# Reading the interface between a minibinder and an antenna protein

The target is an antenna protein, or possibly one domain of it: MRKIEKQMCQAIQSNIDWKSANTSVHFDPESGVSIVRLHGNKIAEVSDNDMTIFDGGWQSVTTKSRLNALCDYFCISGEGVFQKDFTWYVRKFVGKINGQDVFKTEDFDNGYIFA

The starting design is a minibinder of 92 residues: QLEGELGYKDYTPEQFEELDKLAAKWAKISTRIKKALEDGKLTEADVKEFRALYKEIKKFPGNDKAMQELAEQARNLRLEIRRYRIIQEFNQ

Predicted starting complex, target first:
Amino acid sequence: MRKIEKQMCQAIQSNIDWKSANTSVHFDPESGVSIVRLHGNKIAEVSDNDMTIFDGGWQSVTTKSRLNALCDYFCISGEGVFQKDFTWYVRKFVGKINGQDVFKTEDFDNGYIFA
Amino acid sequence: QLEGELGYKDYTPEQFEELDKLAAKWAKISTRIKKALEDGKLTEADVKEFRALYKEIKKFPGNDKAMQELAEQARNLRLEIRRYRIIQEFNQ
């Protein structure tokens, strides 16, 4: 995990505002939601119960790196965003069969919710 | 590690007492919830109680090592609860 991404995640966990270079976290105490921005564009909304993700208008390597850091910190192990043939997908935990975790691949869409 | 970047400097004596009480509450409730997860007997009341405690933990000011460890434990248990509920729905 990159230093900036660790700081981003820790700011969210601590319910504080934070900014470093191109990345920022704003905590809204009324809603209990932290808003994550990359280059000023929203890429995530993180609450105590779920996380909503966005590409911020630009499906860059940096955006994907930030989103996967958030998933590593706030989502079930193995959940995240990946790219295949120039298209973004989401890997979502859906259950367990014979002691094996089962994941589903879904299309990435802005507003996707890990809950 | 986190101190000096995101952390709170020093707690008042009242904040130290609050943290001690929060840690004791965490220990009691987390032990009960982990047992319920192991036994497959987690209830909606258990989830509601955990969510309230999770909010208390996140509201505590400061980011010293003890608080970071407590927050990490709470985050991990939240994900265990989420996994449990997804698995229950999958098996229906």

The site combines helical stretches of the target around Gln10 and Tyr73, loops carrying Asn15, Asp48 and Ile76, and a strand from Phe93 to Ile97. The binder lays helix 3 across the Tyr73 region and the strand, turns helix 2 toward Asn15 and Asp48, and reaches Gln10 with its N-terminal loop.

All structures here are computed rather than measured, as is every verdict on whether binding rises, falls or holds. Each round ranks a variant against the incumbent, the best design so far, from which it is made.

## Round 1: F90I

Would F90I help or hurt the interaction with the target?

Prediction: It would hurt.

Binder Phe90, near the end of helix 3, lies against Val94, Gly95 and Ile97 on the target strand. Isoleucine only grazes the first two and loses Ile97. Because glycine has no side chain, it leaves backbone exposed, which a broad ring probably covers better than a short, branched group. Phe90 stays.

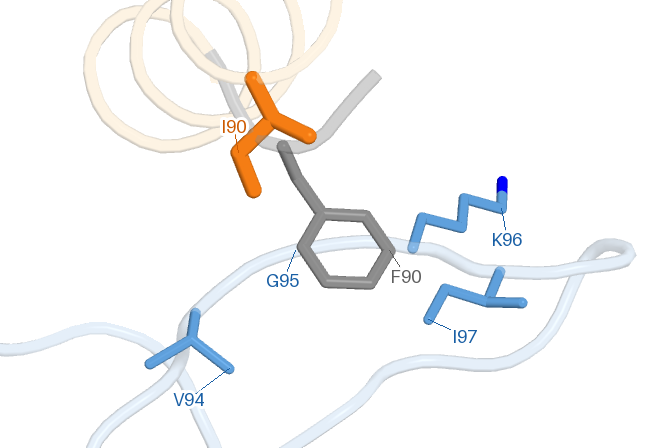
F90I beside target Val94, Gly95, Lys96 and Ile97, with the old side chain gray, the new one orange and target residues blue. Only one of the repeated predictions is pictured each time, with dashes for its possible hydrogen bonds; only those that persist from model to model count as bonds in the text.

## Round 2: E72D

Does E72D make a better binder, a worse binder or an equivalent one?

Prediction: Equivalent.

Glu72, on binder helix 3, has no lasting contact with the target, and the shorter aspartate merely brushes target Tyr73. The charge is unchanged and neither acid appears to contribute much, so the incumbent stands.

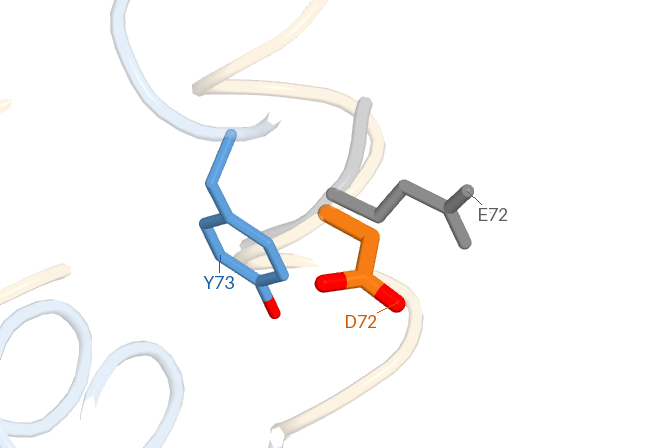
E72D beside target Tyr73.

## Round 3: R51Q

Is R51Q harmful or helpful to the complex?

Prediction: Neither; it is roughly neutral.

Arg51, on binder helix 2, hydrogen bonds to target Asn49, which glutamine hardly reaches. Binder Lys58 also stops resting against target Asn15. These contacts seem dispensable, perhaps because water readily replaces a polar partner. The substitution is not carried forward.

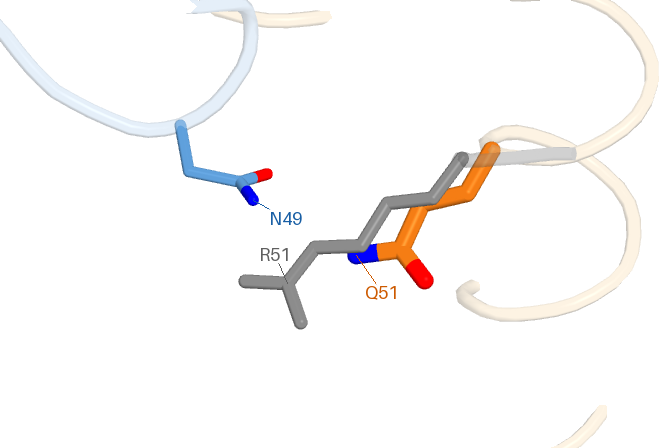
R51Q beside target Asn49.

## Round 4: G62H

Compared with the incumbent, does the G62H version have improved binding?

Prediction: Yes, modelled binding improves.

Gly62, in the binder loop between helices 2 and 3, offers the target no consistent contact. Histidine leans against target Ser14 and hydrogen bonds to it, while binder Lys58 gains a hydrogen bond to the backbone of target Ile12. A compact ring with polar nitrogens plausibly suits this polar helix end. G62H joins the incumbent.

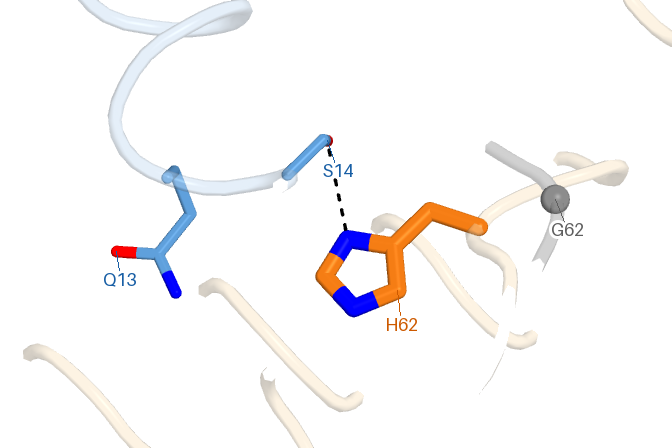
G62H with target Gln13 and Ser14.

## Round 5: E3D

Assume E3D is introduced. Is binding expected to drop?

Prediction: No, it is expected to stay level.

Glu3, in the binder's N-terminal loop, has no regular partner, and aspartate only skims target Lys6 and Gln10. An acid near a lysine might suggest a salt bridge, but none appears. The incumbent is unchanged.

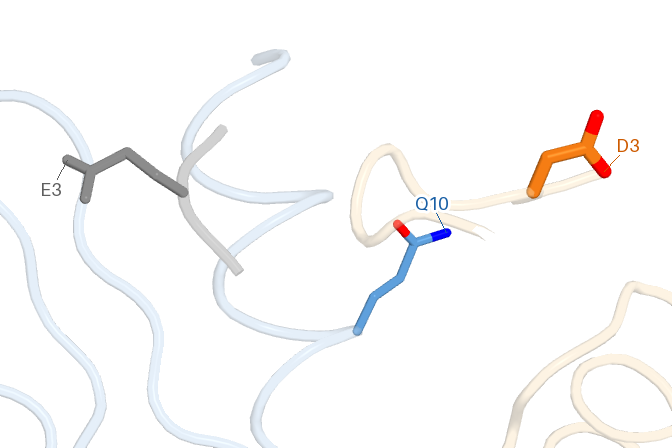
E3D near target Gln10, with the earlier binder superimposed on the new pose.

## Round 6: K59G

Would K59G help or hurt the interaction?

Prediction: It would help.

Position 59, on binder helix 2, makes only glancing contact with target Asn15 as either lysine or glycine. Elsewhere, binder Arg51 settles against target Asn49. The contacts do not really explain the gain, though glycine may let the backbone adjust near the following loop. K59G is carried forward.

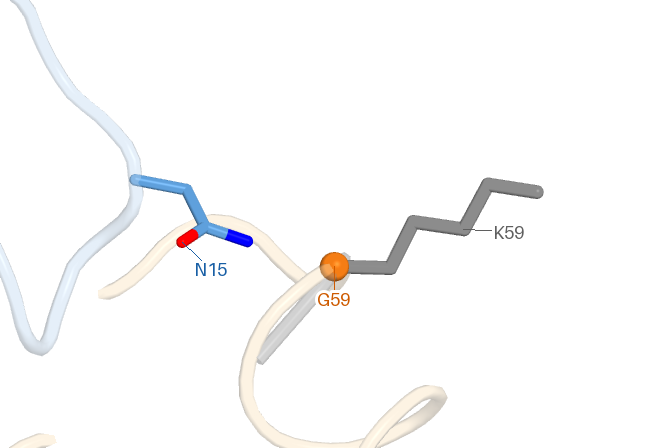
K59G beside target Asn15.

## Round 7: E72W

How does E72W rate: better binder, worse binder or equivalent?

Prediction: Better binder.

Where binder Glu72 has no settled partner, tryptophan rests against target Tyr73. Along helix 3, the backbone of Ala71 gains a hydrogen bond to target Gln13, and Arg75 gains one to the backbone of target Asp72 while giving up its packing against Gln13 and Phe74. Since aspartate makes little difference here, the likely benefit is a large aromatic surface meeting the tyrosine. Trp72 is kept.

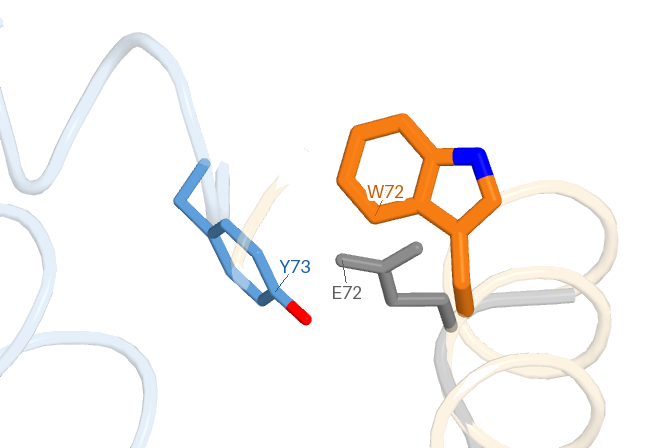
E72W beside target Tyr73.

## Round 8: G59L+R83L

Is G59L+R83L harmful or helpful to the complex?

Prediction: Harmful, by a large margin.

On binder helix 2, Leu59 reaches target Phe27, whereas glycine only grazes Asn15. On helix 3, Arg83 lies against target Phe93 and forms a salt bridge with Asp101, but sits near the like charge of Lys96. Leu83 drops both charge interactions and contacts Ile76 and Phe93.

These reasonable-looking contacts leave the loss unexplained, and neither substitution is tested alone. Both are set aside.

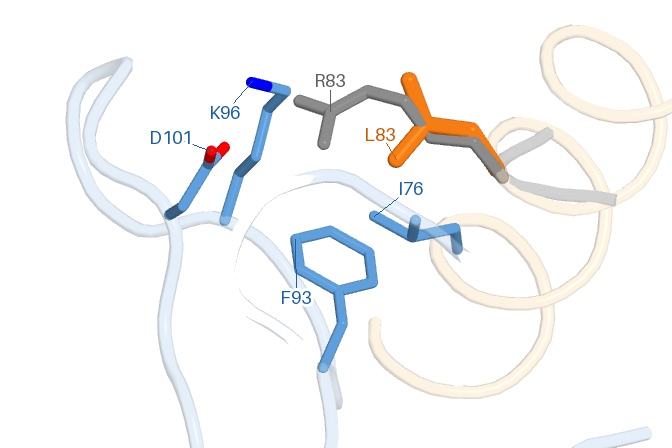
R83L with target Ile76, Phe93, Lys96 and Asp101.

## Round 9: Y54H

Does the Y54H version improve on the incumbent's binding?

Prediction: No, computed binding declines.

Tyr54, on binder helix 2, hydrogen bonds to target Gln13 and presses against Asp48. Histidine keeps the bond but loses the packing. Binder His62 also loses contact with target Gln13, and binder Arg82 loses its hydrogen bond to the backbone of target Asn49. Tyrosine's greater length may be what lets it serve both partners, and it stays.

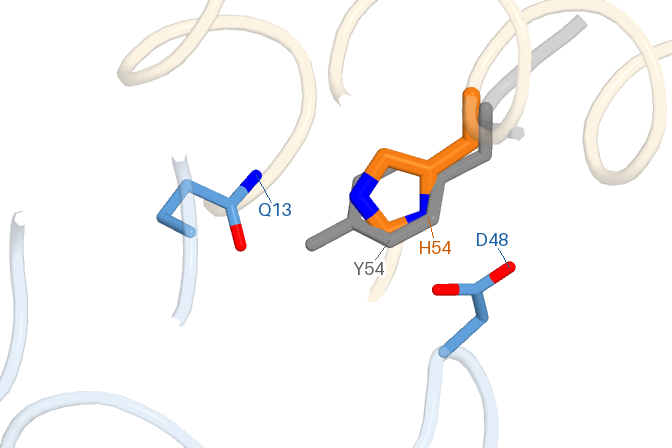
Y54H with target Gln13 and Asp48.

## Round 10: L79I

Suppose L79I is introduced. Is binding predicted to drop?

Prediction: No, it is predicted to hold about level.

Leu79, on binder helix 3, sits against target Phe74 and Cys75. Isoleucine keeps both and adds Ile76, which binder Arg83 now meets too. In exchange, binder His62 loses contact with target Gln13, and binder Arg75 and Arg82 lose hydrogen bonds to the target backbone at Asp72 and Asn49. Gains and losses seem to cancel, and Leu79 remains.

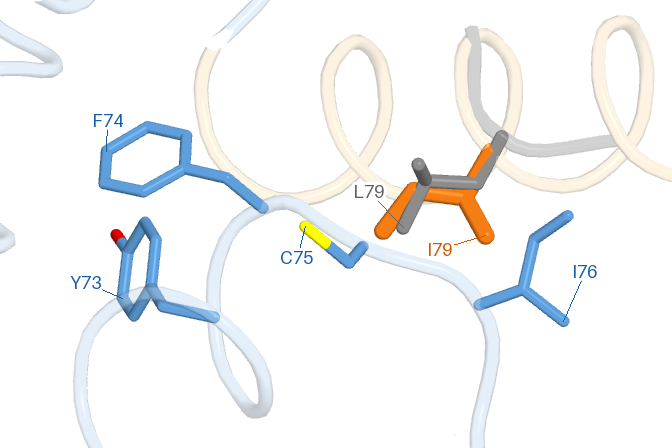
L79I with target Tyr73, Phe74, Cys75 and Ile76.

## Round 11: H62F

Would H62F help or hurt the interaction with the target?

Prediction: It would hurt badly.

In the binder loop, His62 nestles against target Gln13 and Ser14 and hydrogen bonds to the serine. Phenylalanine holds on to neither. Binder Arg51 also loses its packing with target Asn49, and binder Ala71 its bond to Gln13. A ring alone is apparently not enough: histidine can hydrogen bond through its side chain, as phenylalanine and glycine cannot. His62 stays.

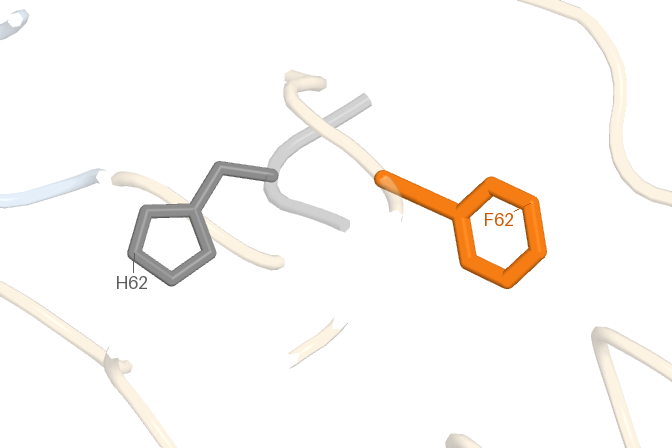
H62F, with the earlier binder superimposed on the new pose.

## Round 12: K58M

Does K58M give a better, worse or equivalent binder?

Prediction: Worse binder.

Lys58, on binder helix 2, contacts target Gln13, hydrogen bonds with Asn15 and forms a salt bridge with Asp48. Methionine, similarly slender but uncharged, simply lies against Asp48, and the pose shifts.

Binder Tyr54 switches its hydrogen bond from target Gln13 to the Asp48 backbone, and binder Arg51 lets go of target Asn49. New contacts from binder His62 and Gln68 to target Asn15 and Ser14 do not compensate. Lysine's charge probably helps position the helix, and Lys58 is retained.

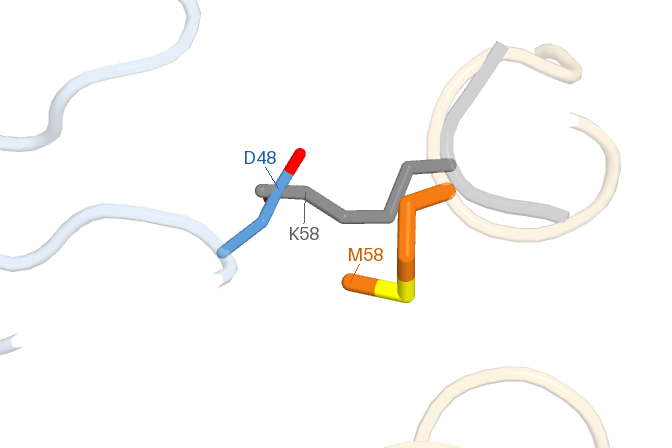
K58M beside target Asp48, with the earlier binder overlaid on the new pose.

## Round 13: L79A

Is L79A harmful or helpful to the complex?

Prediction: Harmful.

Binder Leu79 covers target Phe74 and Cys75, whereas alanine scarcely reaches Cys75 and Ile76. Binder Arg82 gains a hydrogen bond to the Phe74 backbone but loses target Ile76 and Asn49, and binder Arg51 loosens against Asn49. With isoleucine tolerated, this part of helix 3 appears to need more nonpolar bulk than a methyl group supplies. The incumbent stands.

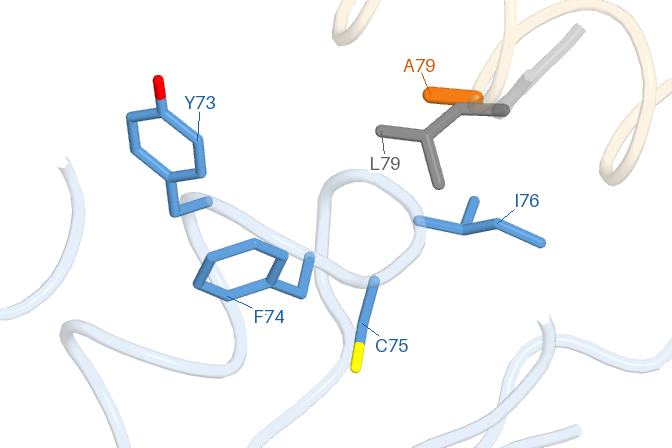
L79A with target Tyr73, Phe74, Cys75 and Ile76.

## Round 14: L79Y+I87H

Next to the incumbent, does L79Y+I87H show improved binding?

Prediction: No, modelled binding declines sharply.

Both substitutions lie on binder helix 3. Tyr79 keeps leucine's partners, adds target Tyr73 and hydrogen bonds to the backbones of target Asp72 and Tyr73. His87 keeps isoleucine's contact with target Lys96 and bonds to its backbone, but loses Phe93. Elsewhere, binder Leu6 and Arg83 gain packing, while His62 and Arg82 lose contacts.

New hydrogen bonds need not pay off, since polar groups must shed water to form them. That cost may apply to either substitution, and neither is kept.

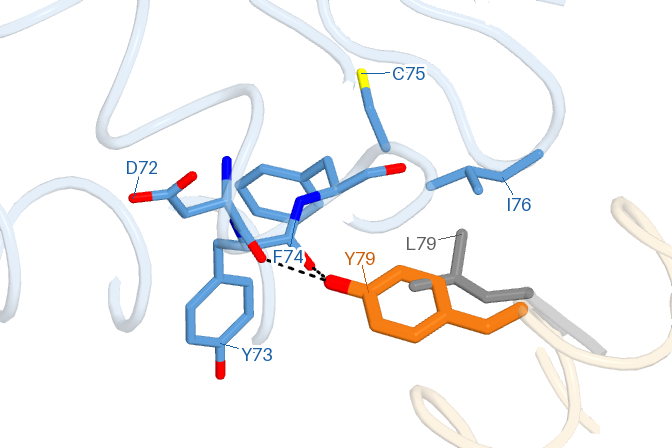
L79Y with target Asp72, Tyr73, Phe74, Cys75 and Ile76.

## Round 15: E3L+R83M

Assume E3L+R83M is introduced. Is binding expected to drop?

Prediction: No, it is expected to rise.

Binder loop position 3 just brushes target Gln10 before and after. On helix 3, Met83 keeps target Phe93 and adds Ile76, shedding both arginine's salt bridge with Asp101 and its positive charge near Lys96. Binder Arg82 gains a salt bridge with target Glu79, and binder Glu5 and Ile87 settle against target Gln10 and Gly95, respectively.

A flexible nonpolar chain may suit this patch, but Met83 is not tested alone, and Leu83 reaches the same partners in a pair that fares far worse. E3L and R83M enter the incumbent together.

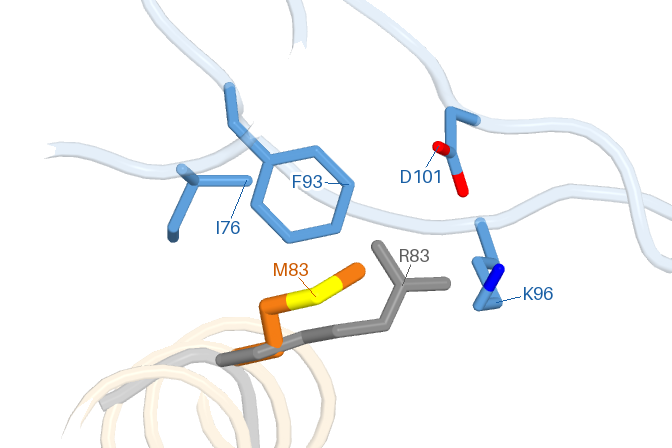
R83M with target Ile76, Phe93, Lys96 and Asp101.

## Round 16: L2D

Would L2D help or hurt the interaction?

Prediction: It would hurt.

In the incumbent's N-terminal loop, Leu2 tucks among target Lys6, Cys9, Gln10 and Tyr73, its backbone hydrogen bonding to Gln10. Aspartate trades all this for a salt bridge with Lys6. Hydrogen bonds from binder Glu5, His62 and Gln68 to target Gln7, Ser14 and Gln10 also disappear. Leucine seems to act as a nonpolar anchor, and it stays.

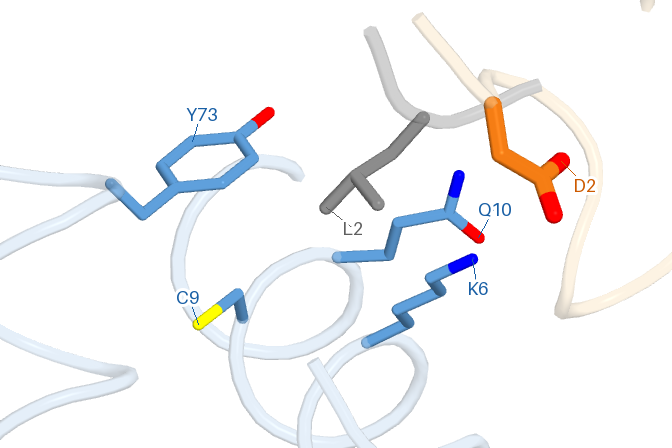
L2D with target Lys6, Cys9, Gln10 and Tyr73.

## Round 17: Y54E+R82T

How does Y54E+R82T rate: better binder, worse binder or equivalent?

Prediction: A much worse binder.

In the incumbent, Tyr54 on helix 2 engages target Gln13 and Asp48. Arg82 on helix 3 lies along target Ile76 and Ala115, bonds to the Ala115 backbone and pairs with Glu79. The variant cannot be placed reliably on the target, so its contacts are unknown. Glutamate might repel Asp48, and threonine lacks arginine's reach and charge, but the effects cannot be separated. Neither is adopted.

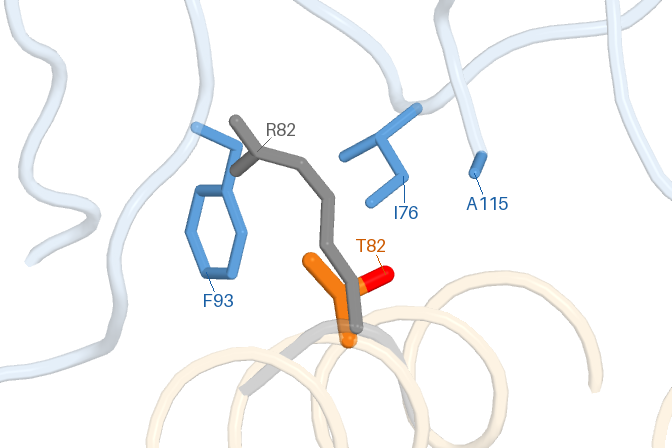
R82T with target Ile76, Phe93 and Ala115, the earlier binder overlaid on the new pose.

## Round 18: L2S+Y54H

Is L2S+Y54H harmful or helpful to the complex?

Prediction: Very harmful.

Serine gives up all the contacts of binder Leu2, and Glu5 in the same loop comes away from target Lys6 and Gln7. On helix 2, His54 this time keeps target Asp48 but loses the bond to Gln13. Binder Arg78 gains a hydrogen bond to the backbone of target Asn49. Y54H is already unfavorable alone in an earlier incumbent, and losing the loop's anchor probably adds to the cost. The incumbent holds.

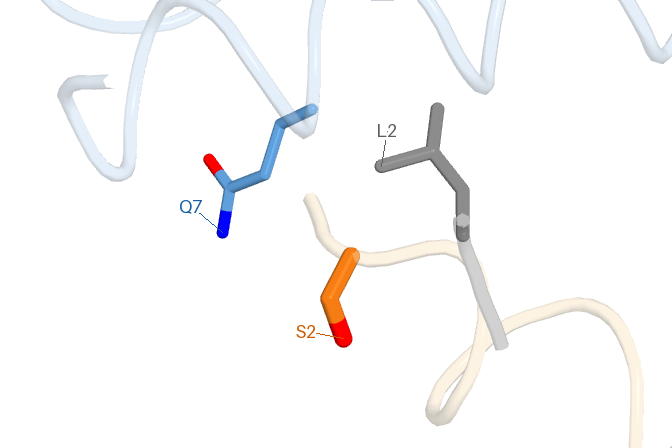
L2S near target Gln7, with the earlier binder superimposed on the new pose.

## The resulting design

The best design overall carries E3L+K59G+G62H+E72W+R83M. It is predicted to bind far better than the start, and its interface is modelled with confidence.

Its sequence is: QLLGELGYKDYTPEQFEELDKLAAKWAKISTRIKKALEDGKLTEADVKEFRALYKEIKGFPHNDKAMQELAWQARNLRLEIRMYRIIQEFNQ

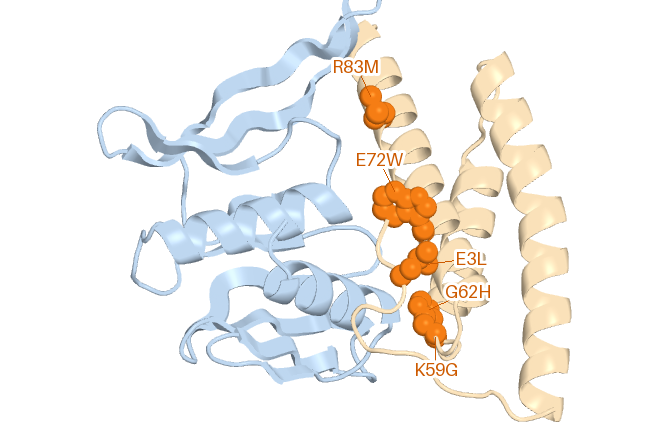
The whole final complex, with the target pale blue, the binder pale orange and side chains that differ from the start as orange spheres.

## What this target wants from a binder

Along binder helix 3, the predictions favor substantial nonpolar side chains: tryptophan at 72 against target Tyr73, leucine or isoleucine at 79 by target Cys75, and phenylalanine at 90 over the target strand. Binder Met83, Ile86 and Ile87 surround target Phe93, and binder Arg82 pairs with target Glu79, though their separate contributions are untested. In the N-terminal loop, leucine is favored at 2.

Around target Gln13, Ser14, Asn15 and Asp48, the predictions favor specific polar chemistry from the binder: tyrosine at 54, positively charged lysine at 58 and histidine at 62. Glycine is preferred at 59 for reasons the contacts leave open, while positions 3 and 51 appear more forgiving.

The predictions argue against shrinking binder positions 54, 79 or 90, placing a small polar residue at 2, or putting a nonpolar side chain at 58 or 62. They also discourage trading established packing for an extra hydrogen bond or salt bridge.